# Questions and answers on a minibinder for a DUF6978 family protein

## The sequences and the site

Q: What is the target, and what is the first binder?

A: The target is a DUF6978 family protein from Bacteroidaceae. The binder is a 63-residue minibinder.

Target sequence: MKEDVILTQEEADRLIAVPKSVTNNKERISVFELDLSKSSDFRLALCSSDSIDRATEFLLRIRVSEKMRTKISLHTQERKFQYCLFRVDFNGGGHTNPDFVNEYVPSKLKPFAGKILGGNHVHYHVQDYPSAAWAIPVDEDAFPVKKFDFNEYHSELKDIVSAVSDFIHLETKIIITGNLIYDGMD

Starting binder sequence: MKTKHEMAYEAEKAVHHYRKGLEFGSKEQIEEILKFLEENKDDDDYQMHYEAFIEAYEEFKKR

Predicted starting complex, target first:
């Protein structure tokens, strides 16, 4: 029975591919300033840029901590439902992939079944698993940026955000300004 | 015994039901989901599931 399918693989793939724009007061904007001195957790409302008469909304959440952890995730945003379509994690805690491999798991993820990923990784939607259940290391040609550290964090974050923007088809230019709010320890 | 992945998926099914204005499972199942989410709310892998469930559940209860 198909009544328990929350989000089909086909629909998730379609949603990732939809052209998207950041909105401000319900209007699409061409540039968004991500000021690191003002916040470590940005929640950007996105909408479809598509001219077709179809209102599709998303949430792009960008988190950057003084401990050089960053998590960037794209979620569907339909009122109270938020399902993660894509996420990338740098310098976070470990992630454990599912043991069970269903028919929707891409072949590139299968070697990582049951594995604990301690390094930087990317999460993909796989039908019939919870949001963000499956991940693959960035080293596996899954993401163009491989590291995020204190010495180059401004340029590396810019590259990470640019890579995410390309993957999700975000048309709004995100400009990174300011410096991370720092607790005084490295 | 359900894995953390299975519990997270049950939580997402509950959210899906609540958004439609529908009950999900038994009282015991919801208590189990809530216990799991509370225990893992600070975990990078499950914080999102906790936030989504609480929001949907609280809104559903208002009805």
């Amino acid at each position: 029975m198909k009544e328990d399918v929350i989000l089909t693989q086909e629909e998730a793939d379609r949603l990732i591919a939809v052209p998207k724009s950041v909105t401000n007061n319900k209007e699409r904007i061409s540039v968004f300033e991500l000021d690191l001195s003002k916040s470590s957790d940005f929640r950007l409302a996105l909408c479809s840029s598509d001219s077709i008469d179809r209102a599709t909304e998303f949430l792009l959440r960008i988190r950057v901590s003084e401990k050089m952890r960053t998590k960037i995730s794209l979620h569907t945003q339909e009122r109270k439902f938020q399902y993660c379509l894509f996420r990338v994690d740098f310098n976070g805690g470990g992630h454990t992939n599912p043991d069970f491999v269903n028919e929707y798991v891409p072949s590139k993820l299968k070697p990582f079944a049951g594995k604990i990923l301690g390094g930087n990784h990317v999460h993909y939607h796989v039908q019939d698993y919870p949001s963000a259940a499956w991940a693959i290391p960035v080293d596996e040609d899954a993401f163009p940026v491989k590291k995020f550290d204190f010495n180059e964090y401004h340029s590396e974050l810019k590259d990470i955000v640019s890579a995410v923007s390309d993957f999700i088809h975000l048309e709004t230019k995100i400009i990174i300004t300011g410096n991370l709010i720092y607790d005084g320890m490295d | 015994m359900k894995t953390k992945h299975e519990m997270a998926y049950e939580a997402e099914k509950a959210v899906h039901h609540y958004r439609k204005g529908l009950e999900f499972g038994s009282k015991e199942q919801i208590e189990e989901i809530l216990k799991f989410l509370e225990e893992n709310k600070d975990d990078d892998d499950y914080q999102m599931h906790y936030e989504a469930f609480i929001e949907a559940y609280e809104e559903f209860k208002k009805r």

Q: What does the site look like, and how does the binder meet it?

A: Every structure and every effect on binding here is computed by a model that predicts the complex and judges its interface; nothing is measured. The target's strands offer mostly positive side chains (Arg43, Arg61, Arg63, Lys71, Arg87) along with His75 and His95. Its loops add greasier surface: Ile6, Phe81, Pro98 and Pro130, with Ser131 alongside. The binder's helix 1 lies over the loops, while its Asp44 and Asp45, in a loop, and its helix 3 face the strands. The starting design is the first incumbent, and a candidate replaces the incumbent only if it is predicted to bind better.

## Helix 3 over the strands, helix 1 over the loops

Q: A candidate carries three helix 3 mutations: Met48 to Trp, Glu51 to Asp and Glu59 to Trp. In the incumbent, Met48 nestles against target His75, Cys84 and Ser131, Glu51 forms a salt bridge with target Arg61, and Glu59 only grazes target Lys80. What's the likely effect?

A: Likely a loss in binding, so the incumbent stays. In the predicted pose, Trp48 keeps only target His75 and Asp51 has no lasting partner, though Trp59 now covers target Arg79 and Phe81. Asp is shorter than Glu, which may explain the lost salt bridge, but the three mutations can't be separated.

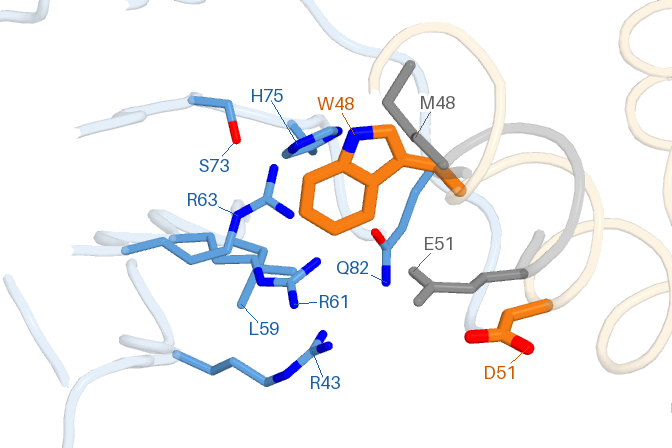
Close-up of Met48 to Trp and Glu51 to Asp, old side chains gray, new ones orange and target residues blue, including Arg61, His75 and Arg43. Dashes in these pictures mark polar contacts in a single prediction; the text follows the consensus of the predictions, so the two can differ.

Q: Tyr9, on helix 1, touches target Ile6, Asp128, Tyr129 and Pro130. Describe the predicted binding consequence of the Tyr9 to Phe variant.

A: None. The incumbent stays. Phe9 still sits against target Asp128, Tyr129 and Pro130, losing only Ile6. The ring probably matters more here than the hydroxyl, which has no hydrogen bond to the target in the incumbent.

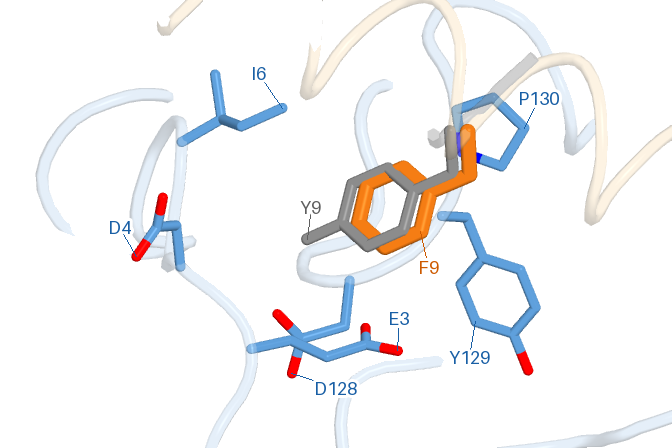
Close-up of Tyr9 to Phe, with target Ile6, Asp128, Tyr129 and Pro130.

Q: The next candidate combines Ala8 to Met on helix 1 with Met48 to Leu and Glu51 to Asp on helix 3. Ala8 rests on target Pro130; Met48 and Glu51 have the contacts described earlier. Judge the variant: is binding to the target predicted to drop?

A: Yes, it is predicted to drop, and the incumbent stays. Met8 has only faint contact with target Pro130 and Ser131. Leu48 touches target Leu59 and His75 but leaves Cys84 and Ser131, and Asp51 switches its salt bridge to target Arg43. In the binder's loop, Asp44 loses its backbone hydrogen bond to target Arg87, and Asp45 loses its contacts with target His95. Position 8 may have little room for a larger side chain, but this trio can't prove it.

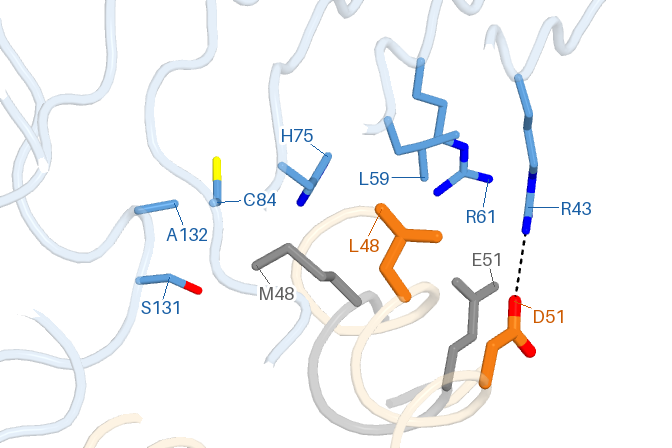
Close-up of Met48 to Leu and Glu51 to Asp, with target Arg43, Leu59, Arg61 and His75.

Q: His5, near the start of helix 1, hydrogen-bonds to the backbone of target Thr96 and lies against target Pro98, Pro130 and Ala133. Classify the effect of His5 to Thr on predicted interface affinity: enhancing, neutral, or detrimental?

A: Neutral, so the incumbent stays. Thr5 gives up the hydrogen bond and Ala133 but keeps both target prolines. Contact with those prolines probably counts for more than the hydrogen bond.

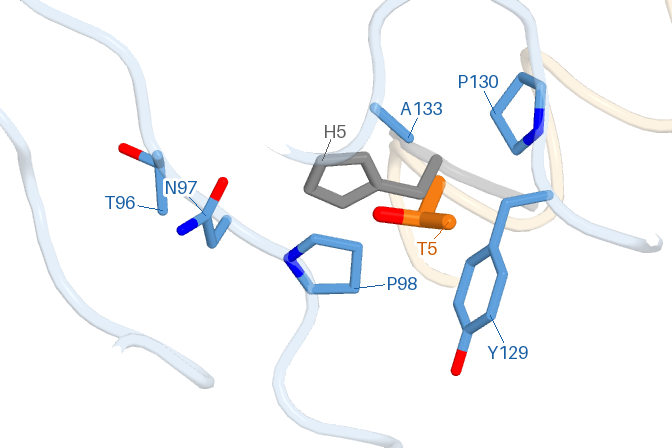
Close-up of His5 to Thr, with target Thr96, Pro98, Pro130 and Ala133.

Q: Three mutations arrive together: Ala8 to Leu and Lys13 to Tyr on helix 1, and Asp44 to Tyr in the loop. Ala8 rests on target Pro130 and Lys13 on target Ile6. Asp44 forms a salt bridge with target Lys71 and a backbone hydrogen bond to target Arg87. What's the likely effect?

A: Likely a large loss in binding; the incumbent stays. The model can't place this variant with confidence, so its new contacts can't be read. Losing the negative charge opposite target Lys71 is a plausible contributor, but nothing here isolates it.

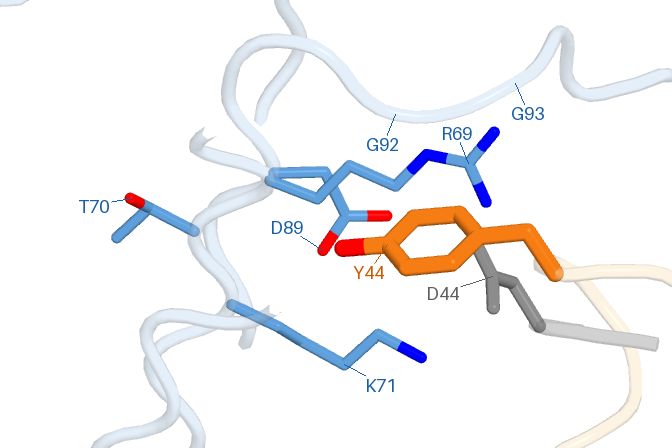
Close-up of Asp44 to Tyr, with target Lys71, Asp89, Gly92 and Gly93.

## The middle of helix 1 and the start of helix 3

Q: This candidate combines Tyr9 to Ser and Val15 to Trp on helix 1 with Gln47 to Trp on helix 3. Tyr9 covers target Ile6, Asp128, Tyr129 and Pro130, while Val15 and Gln47 make only slight contact with target Phe81 and Arg63. Describe the predicted binding consequence.

A: Decline. The incumbent stays. Trp15 now covers target Phe81, and Trp47 covers Arg61 and His75. Two salt bridges also appear, from binder Lys20 to target Asp4 and from binder Glu51 to target Arg43. Ser9, however, hardly reaches target Pro130. Ser is probably too small to replace the Tyr ring, though the three effects remain mixed.

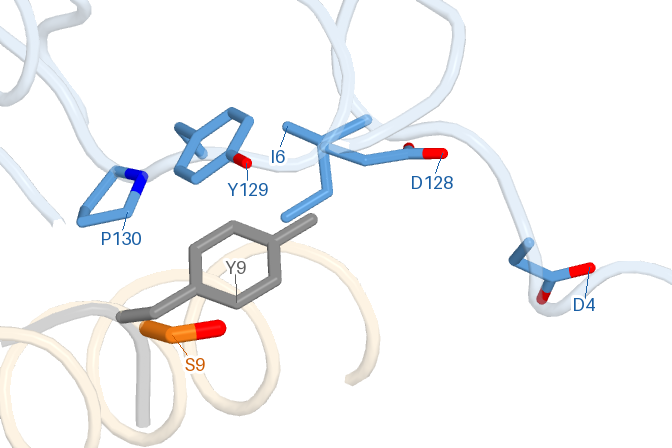
Close-up of Tyr9 to Ser, with target Ile6, Asp128, Tyr129 and Pro130.

Q: Val15 is now changed alone, to Ile; in the incumbent it just brushes target Phe81. Judge the variant: is binding to the target predicted to drop?

A: Yes, it is predicted to drop, and the incumbent stays. Ile15 actually gains firmer contact with target Phe81. Elsewhere, binder Gln47 gains a hydrogen bond to target Arg43, and binder Met48 gains target Leu59 and Gln82 but loses Cys84. Binder Asp45 no longer sits against target His95. These mixed shifts don't clearly explain the result.

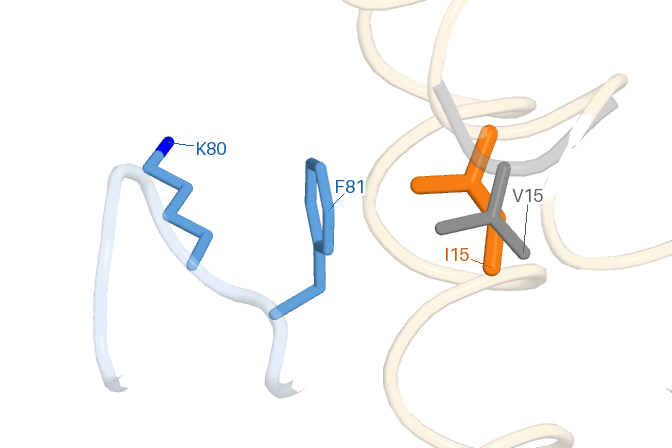
Close-up of Val15 to Ile, with target Lys80 and Phe81.

Q: Gln47, at the start of helix 3, has only a slight contact with target Arg63. Classify the effect of Gln47 to Tyr on predicted interface affinity: enhancing, neutral, or detrimental?

A: Enhancing. This candidate becomes the incumbent. Tyr47 hydrogen-bonds to target Arg63 and lies against Arg63 and Lys71, and binder Met48 gains target Arg87. One blemish is that binder Asp44 now sits near target Asp89, which has the same charge. An aromatic ring with a polar hydroxyl probably suits this positively charged patch.

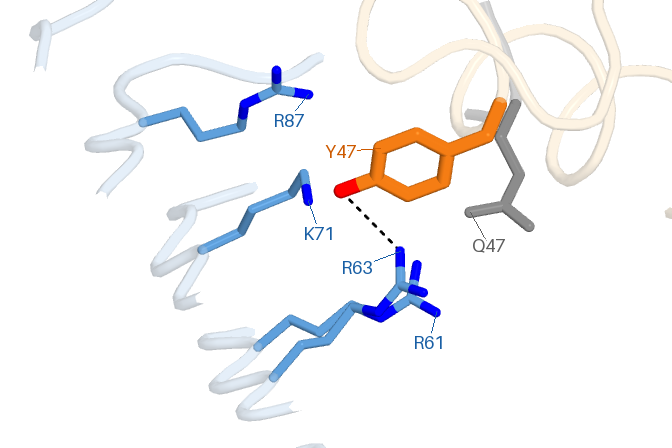
Close-up of Gln47 to Tyr, with target Arg61, Arg63, Lys71 and Arg87.

## Helix 1 and the turn after it

Q: Three helix 1 mutations come together: His5 to Ser, Ala8 to Glu and His16 to Asn. His5 bonds to the backbone of target Thr96 and touches Pro98, Pro130 and Ala133; Ala8 rests on target Pro130, and His16 on target Phe81. What's the likely effect?

A: Likely a large loss in binding, so the incumbent stays. No placement is confident enough to show new contacts. Glu8 would bring a charge to nonpolar Pro130, a likely mismatch, but its share of the loss is unknown.

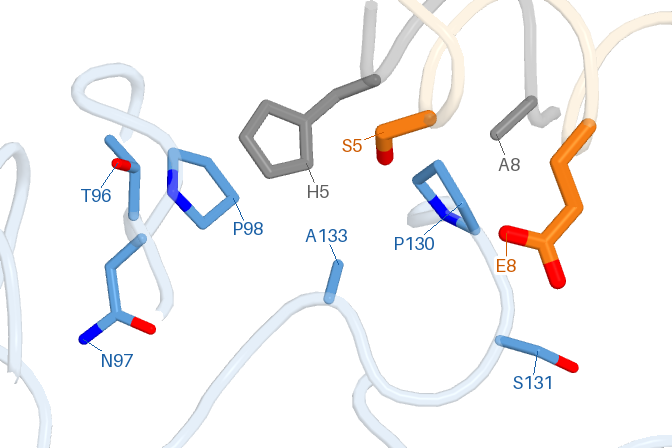
Close-up of His5 to Ser and Ala8 to Glu, with target Thr96, Pro98, Pro130 and Ala133.

Q: Lys13 to Met, on helix 1, is paired with Glu23 to Pro, in the loop that follows. Lys13 lies against target Ile6, while Glu23 has no lasting contact with the target. Describe the predicted binding consequence.

A: Improvement. This pair joins the incumbent. Met13 touches target Asp4 as well as Ile6, and binder His17 gains a hydrogen bond to target Asp4. Pro23 still touches nothing on the target. Uncharged, greasy Met probably suits Ile6 better than Lys does, although any contribution from Pro23 is untested.

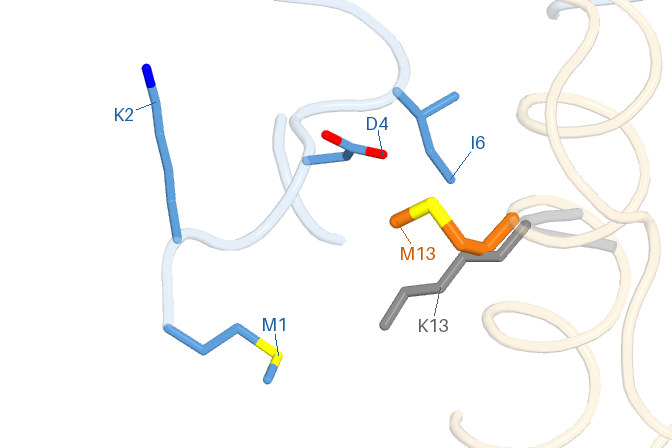
Close-up of Lys13 to Met, with target Asp4 and Ile6.

## Position 47, the loop and their neighbors

Q: Ala8 to Glu returns, now with Tyr47 to Ala. Ala8 rests on target Pro130; Tyr47 hydrogen-bonds to target Arg63 and lies against Arg63, His75 and Arg87. Judge the variant: is binding to the target predicted to drop?

A: Yes, it is predicted to drop sharply. The incumbent stays. Again, the pose is too uncertain to read. Ala is too small to replace the contacts of the Tyr ring, which probably hurts, but Glu8 may contribute too.

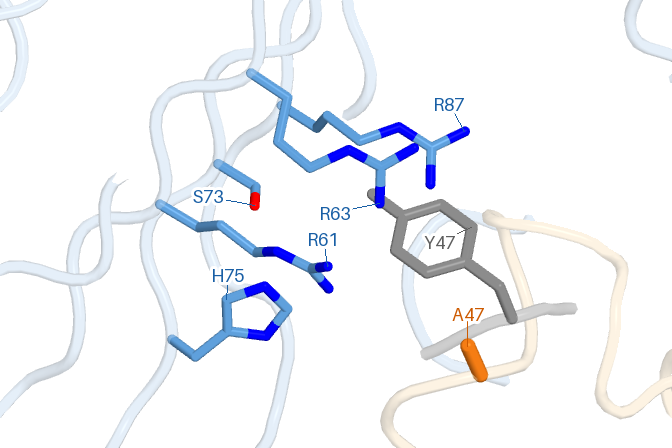
Close-up of Tyr47 to Ala, with target Arg63, His75 and Arg87.

Q: Asp45 to Glu, in the loop, joins Ala52 to Ile on helix 3. Asp45 hydrogen-bonds to target His95 and lies against it; Ala52 touches target Gln82. Classify the effect on predicted interface affinity: enhancing, neutral, or detrimental?

A: Strongly detrimental, and the incumbent stays. Both new residues keep the old contacts, so the losses lie elsewhere: binder Asp44's backbone hydrogen bond to target Arg87, binder Met48's contact with target Cys84, and binder His49's hydrogen bond to the backbone of target Ser131. The larger side chains may disturb their neighbors, but the contacts don't show which one matters.

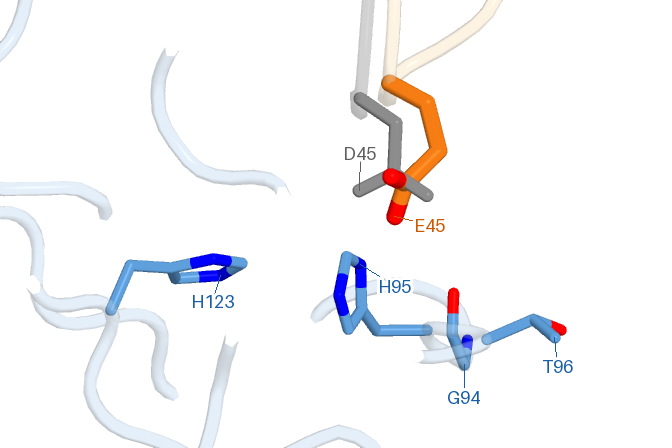
Close-up of Asp45 to Glu, with target Gly94, His95 and Thr96.

Q: Two helix 3 mutations follow: Tyr47 to Lys and Glu55 to Gln. Tyr47 has the contacts just described, and Glu55 hydrogen-bonds to target Gln82. What's the likely effect?

A: Likely a large loss in binding; the incumbent stays. The new contacts can't be read with confidence. Lys47 would add positive charge beside target Arg63 and Arg87, so repulsion is a likely factor, with the role of Gln55 unresolved.

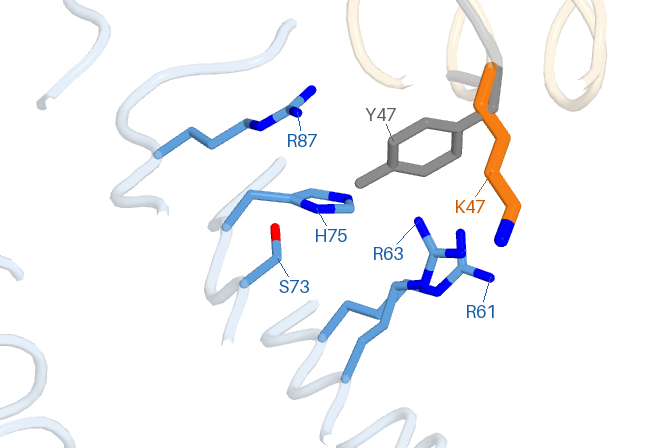
Close-up of Tyr47 to Lys, the variant laid onto the earlier design's pose, with target Arg63, His75 and Arg87.

## Along helix 1 and across to position 49

Q: Helix 1 takes three mutations: His5 to Val, His16 to Phe and Lys20 to Tyr. His5 bonds to the backbone of target Thr96 and touches Pro98 and Pro130. His16 touches target Ile6 and hydrogen-bonds to Tyr83, and Lys20 lies along target Phe81. Describe the predicted binding consequence.

A: Improvement. All three mutations join the incumbent. Val5 keeps both target prolines without the hydrogen bond, Phe16 covers target Ile6 and Phe81, and Tyr20 covers Arg79 and Phe81. Binder Val15 also meets target Phe81, Asp45 bonds to the backbone of target Thr96, and His49 reaches target Pro130. In exchange, binder Tyr9 loses target Ile6 and Met48 loses His75. The added aromatic surface around Phe81 probably helps, but the trio can't be divided.

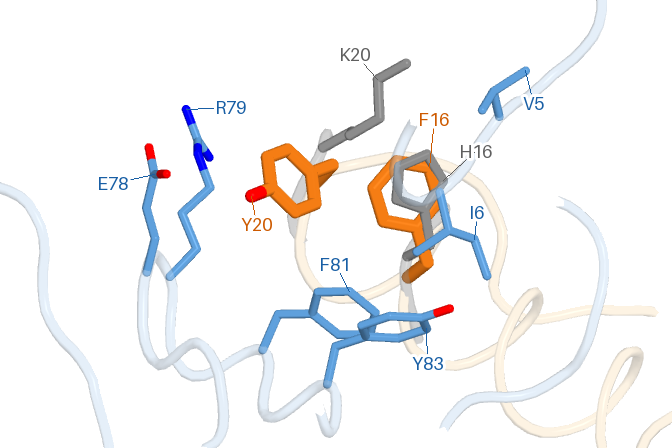
Close-up of His16 to Phe and Lys20 to Tyr, with target Ile6, Arg79, Phe81 and Tyr83.

Q: His49, on helix 3, lies against target Pro130 and hydrogen-bonds to the backbone of target Ser131. Judge the His49 to Tyr variant: is binding to the target predicted to drop?

A: No, it is predicted to hold steady, and the incumbent stays. Tyr49 keeps both contacts and adds some with the Ser131 side, while binder Glu12 gains target Pro130. Both side chains are aromatic and polar, which probably lets either do the job.

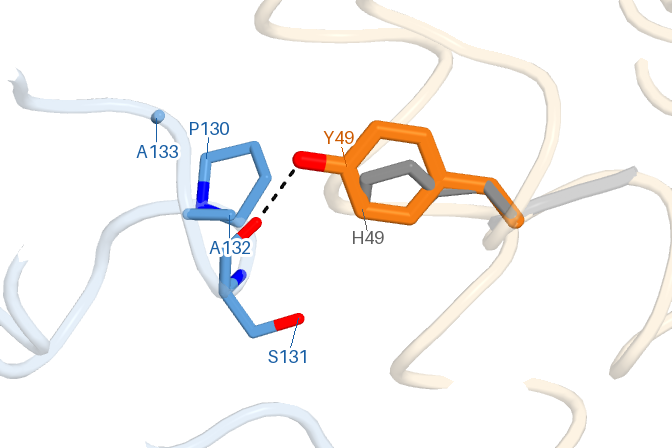
Close-up of His49 to Tyr, with target Pro130, Ser131, Ala132 and Ala133.

Q: This candidate changes helix 1 at Glu12 to His, Met13 to His and His17 to Met. Glu12 touches target Ile6, Tyr83 and Ser131, with hydrogen bonds to Ser131's side chain and backbone. Met13 lies on target Ile6, and His17 has no lasting contact. Classify the effect on predicted interface affinity: enhancing, neutral, or detrimental?

A: Strongly detrimental; the incumbent stays. His12 loses target Ser131 and bonds instead to the backbone of target Phe81. His13 still touches target Ile6, and Met17 touches nothing. Binder Tyr9 regains target Ile6, and Met48 regains His75. Losing Glu12's bonds to Ser131 is a likely cause, though not an isolated one.

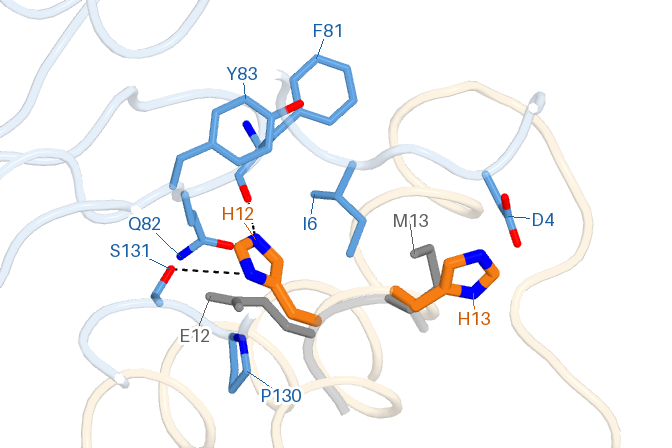
Close-up of Glu12 to His and Met13 to His, with target Ile6, Phe81, Tyr83 and Ser131.

## The whole interface

Q: Which design is predicted to be best overall?

A: The last incumbent, with Val5, Met13, Phe16, Tyr20, Pro23 and Tyr47. It is predicted to bind far better than the starting design, and its modelled interface is confident.

Final binder sequence: MKTKVEMAYEAEMAVFHYRYGLPFGSKEQIEEILKFLEENKDDDDYYMHYEAFIEAYEEFKKR

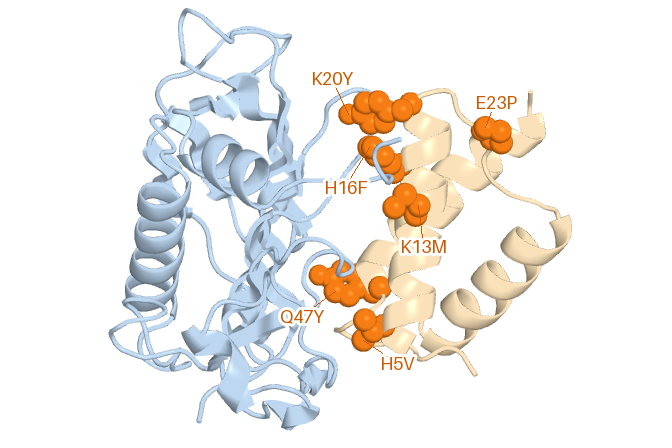
The whole final complex, target pale blue and binder pale orange, with side chains that differ from the start as orange spheres.

## What this target wants from a binder

Q: What do the predictions favor on helix 1?

A: They favor nonpolar contact with the target's loops. Position 5 needs to meet Pro98 and Pro130, and the hydrogen bond to Thr96 seems dispensable. Position 9 suits an aromatic ring, Tyr or Phe. Met13 over Ile6, and Phe16 and Tyr20 around Phe81, all arrive in improved candidates, though never alone. Glu12 appears valuable for its bonds to Ser131. Ala8 is best left small: Met, Leu and Glu all appear in weaker candidates, always with other mutations. Val15 is also best left alone, since Ile by itself is predicted to weaken binding.

Q: And in the loop and helix 3?

A: Negative charge suits the positive strands. Asp44 pairs with Lys71, Asp45 with His95, and Glu51 with Arg61; every candidate that changes one of them is predicted to be weaker, again in combinations. Tyr47 has the clearest support, improving predicted binding on its own over Arg63 and Lys71, while Ala or Lys there accompanies large losses. Met48 seems preferable to Trp or Leu, and position 49 accepts His or Tyr.

Q: What should be avoided?

A: The predictions advise against positive charge at position 47, charge or bulk at position 8, and trading away the acidic residues that face the strands. They also warn that a new local contact, like that of Ile15, doesn't guarantee a better interface.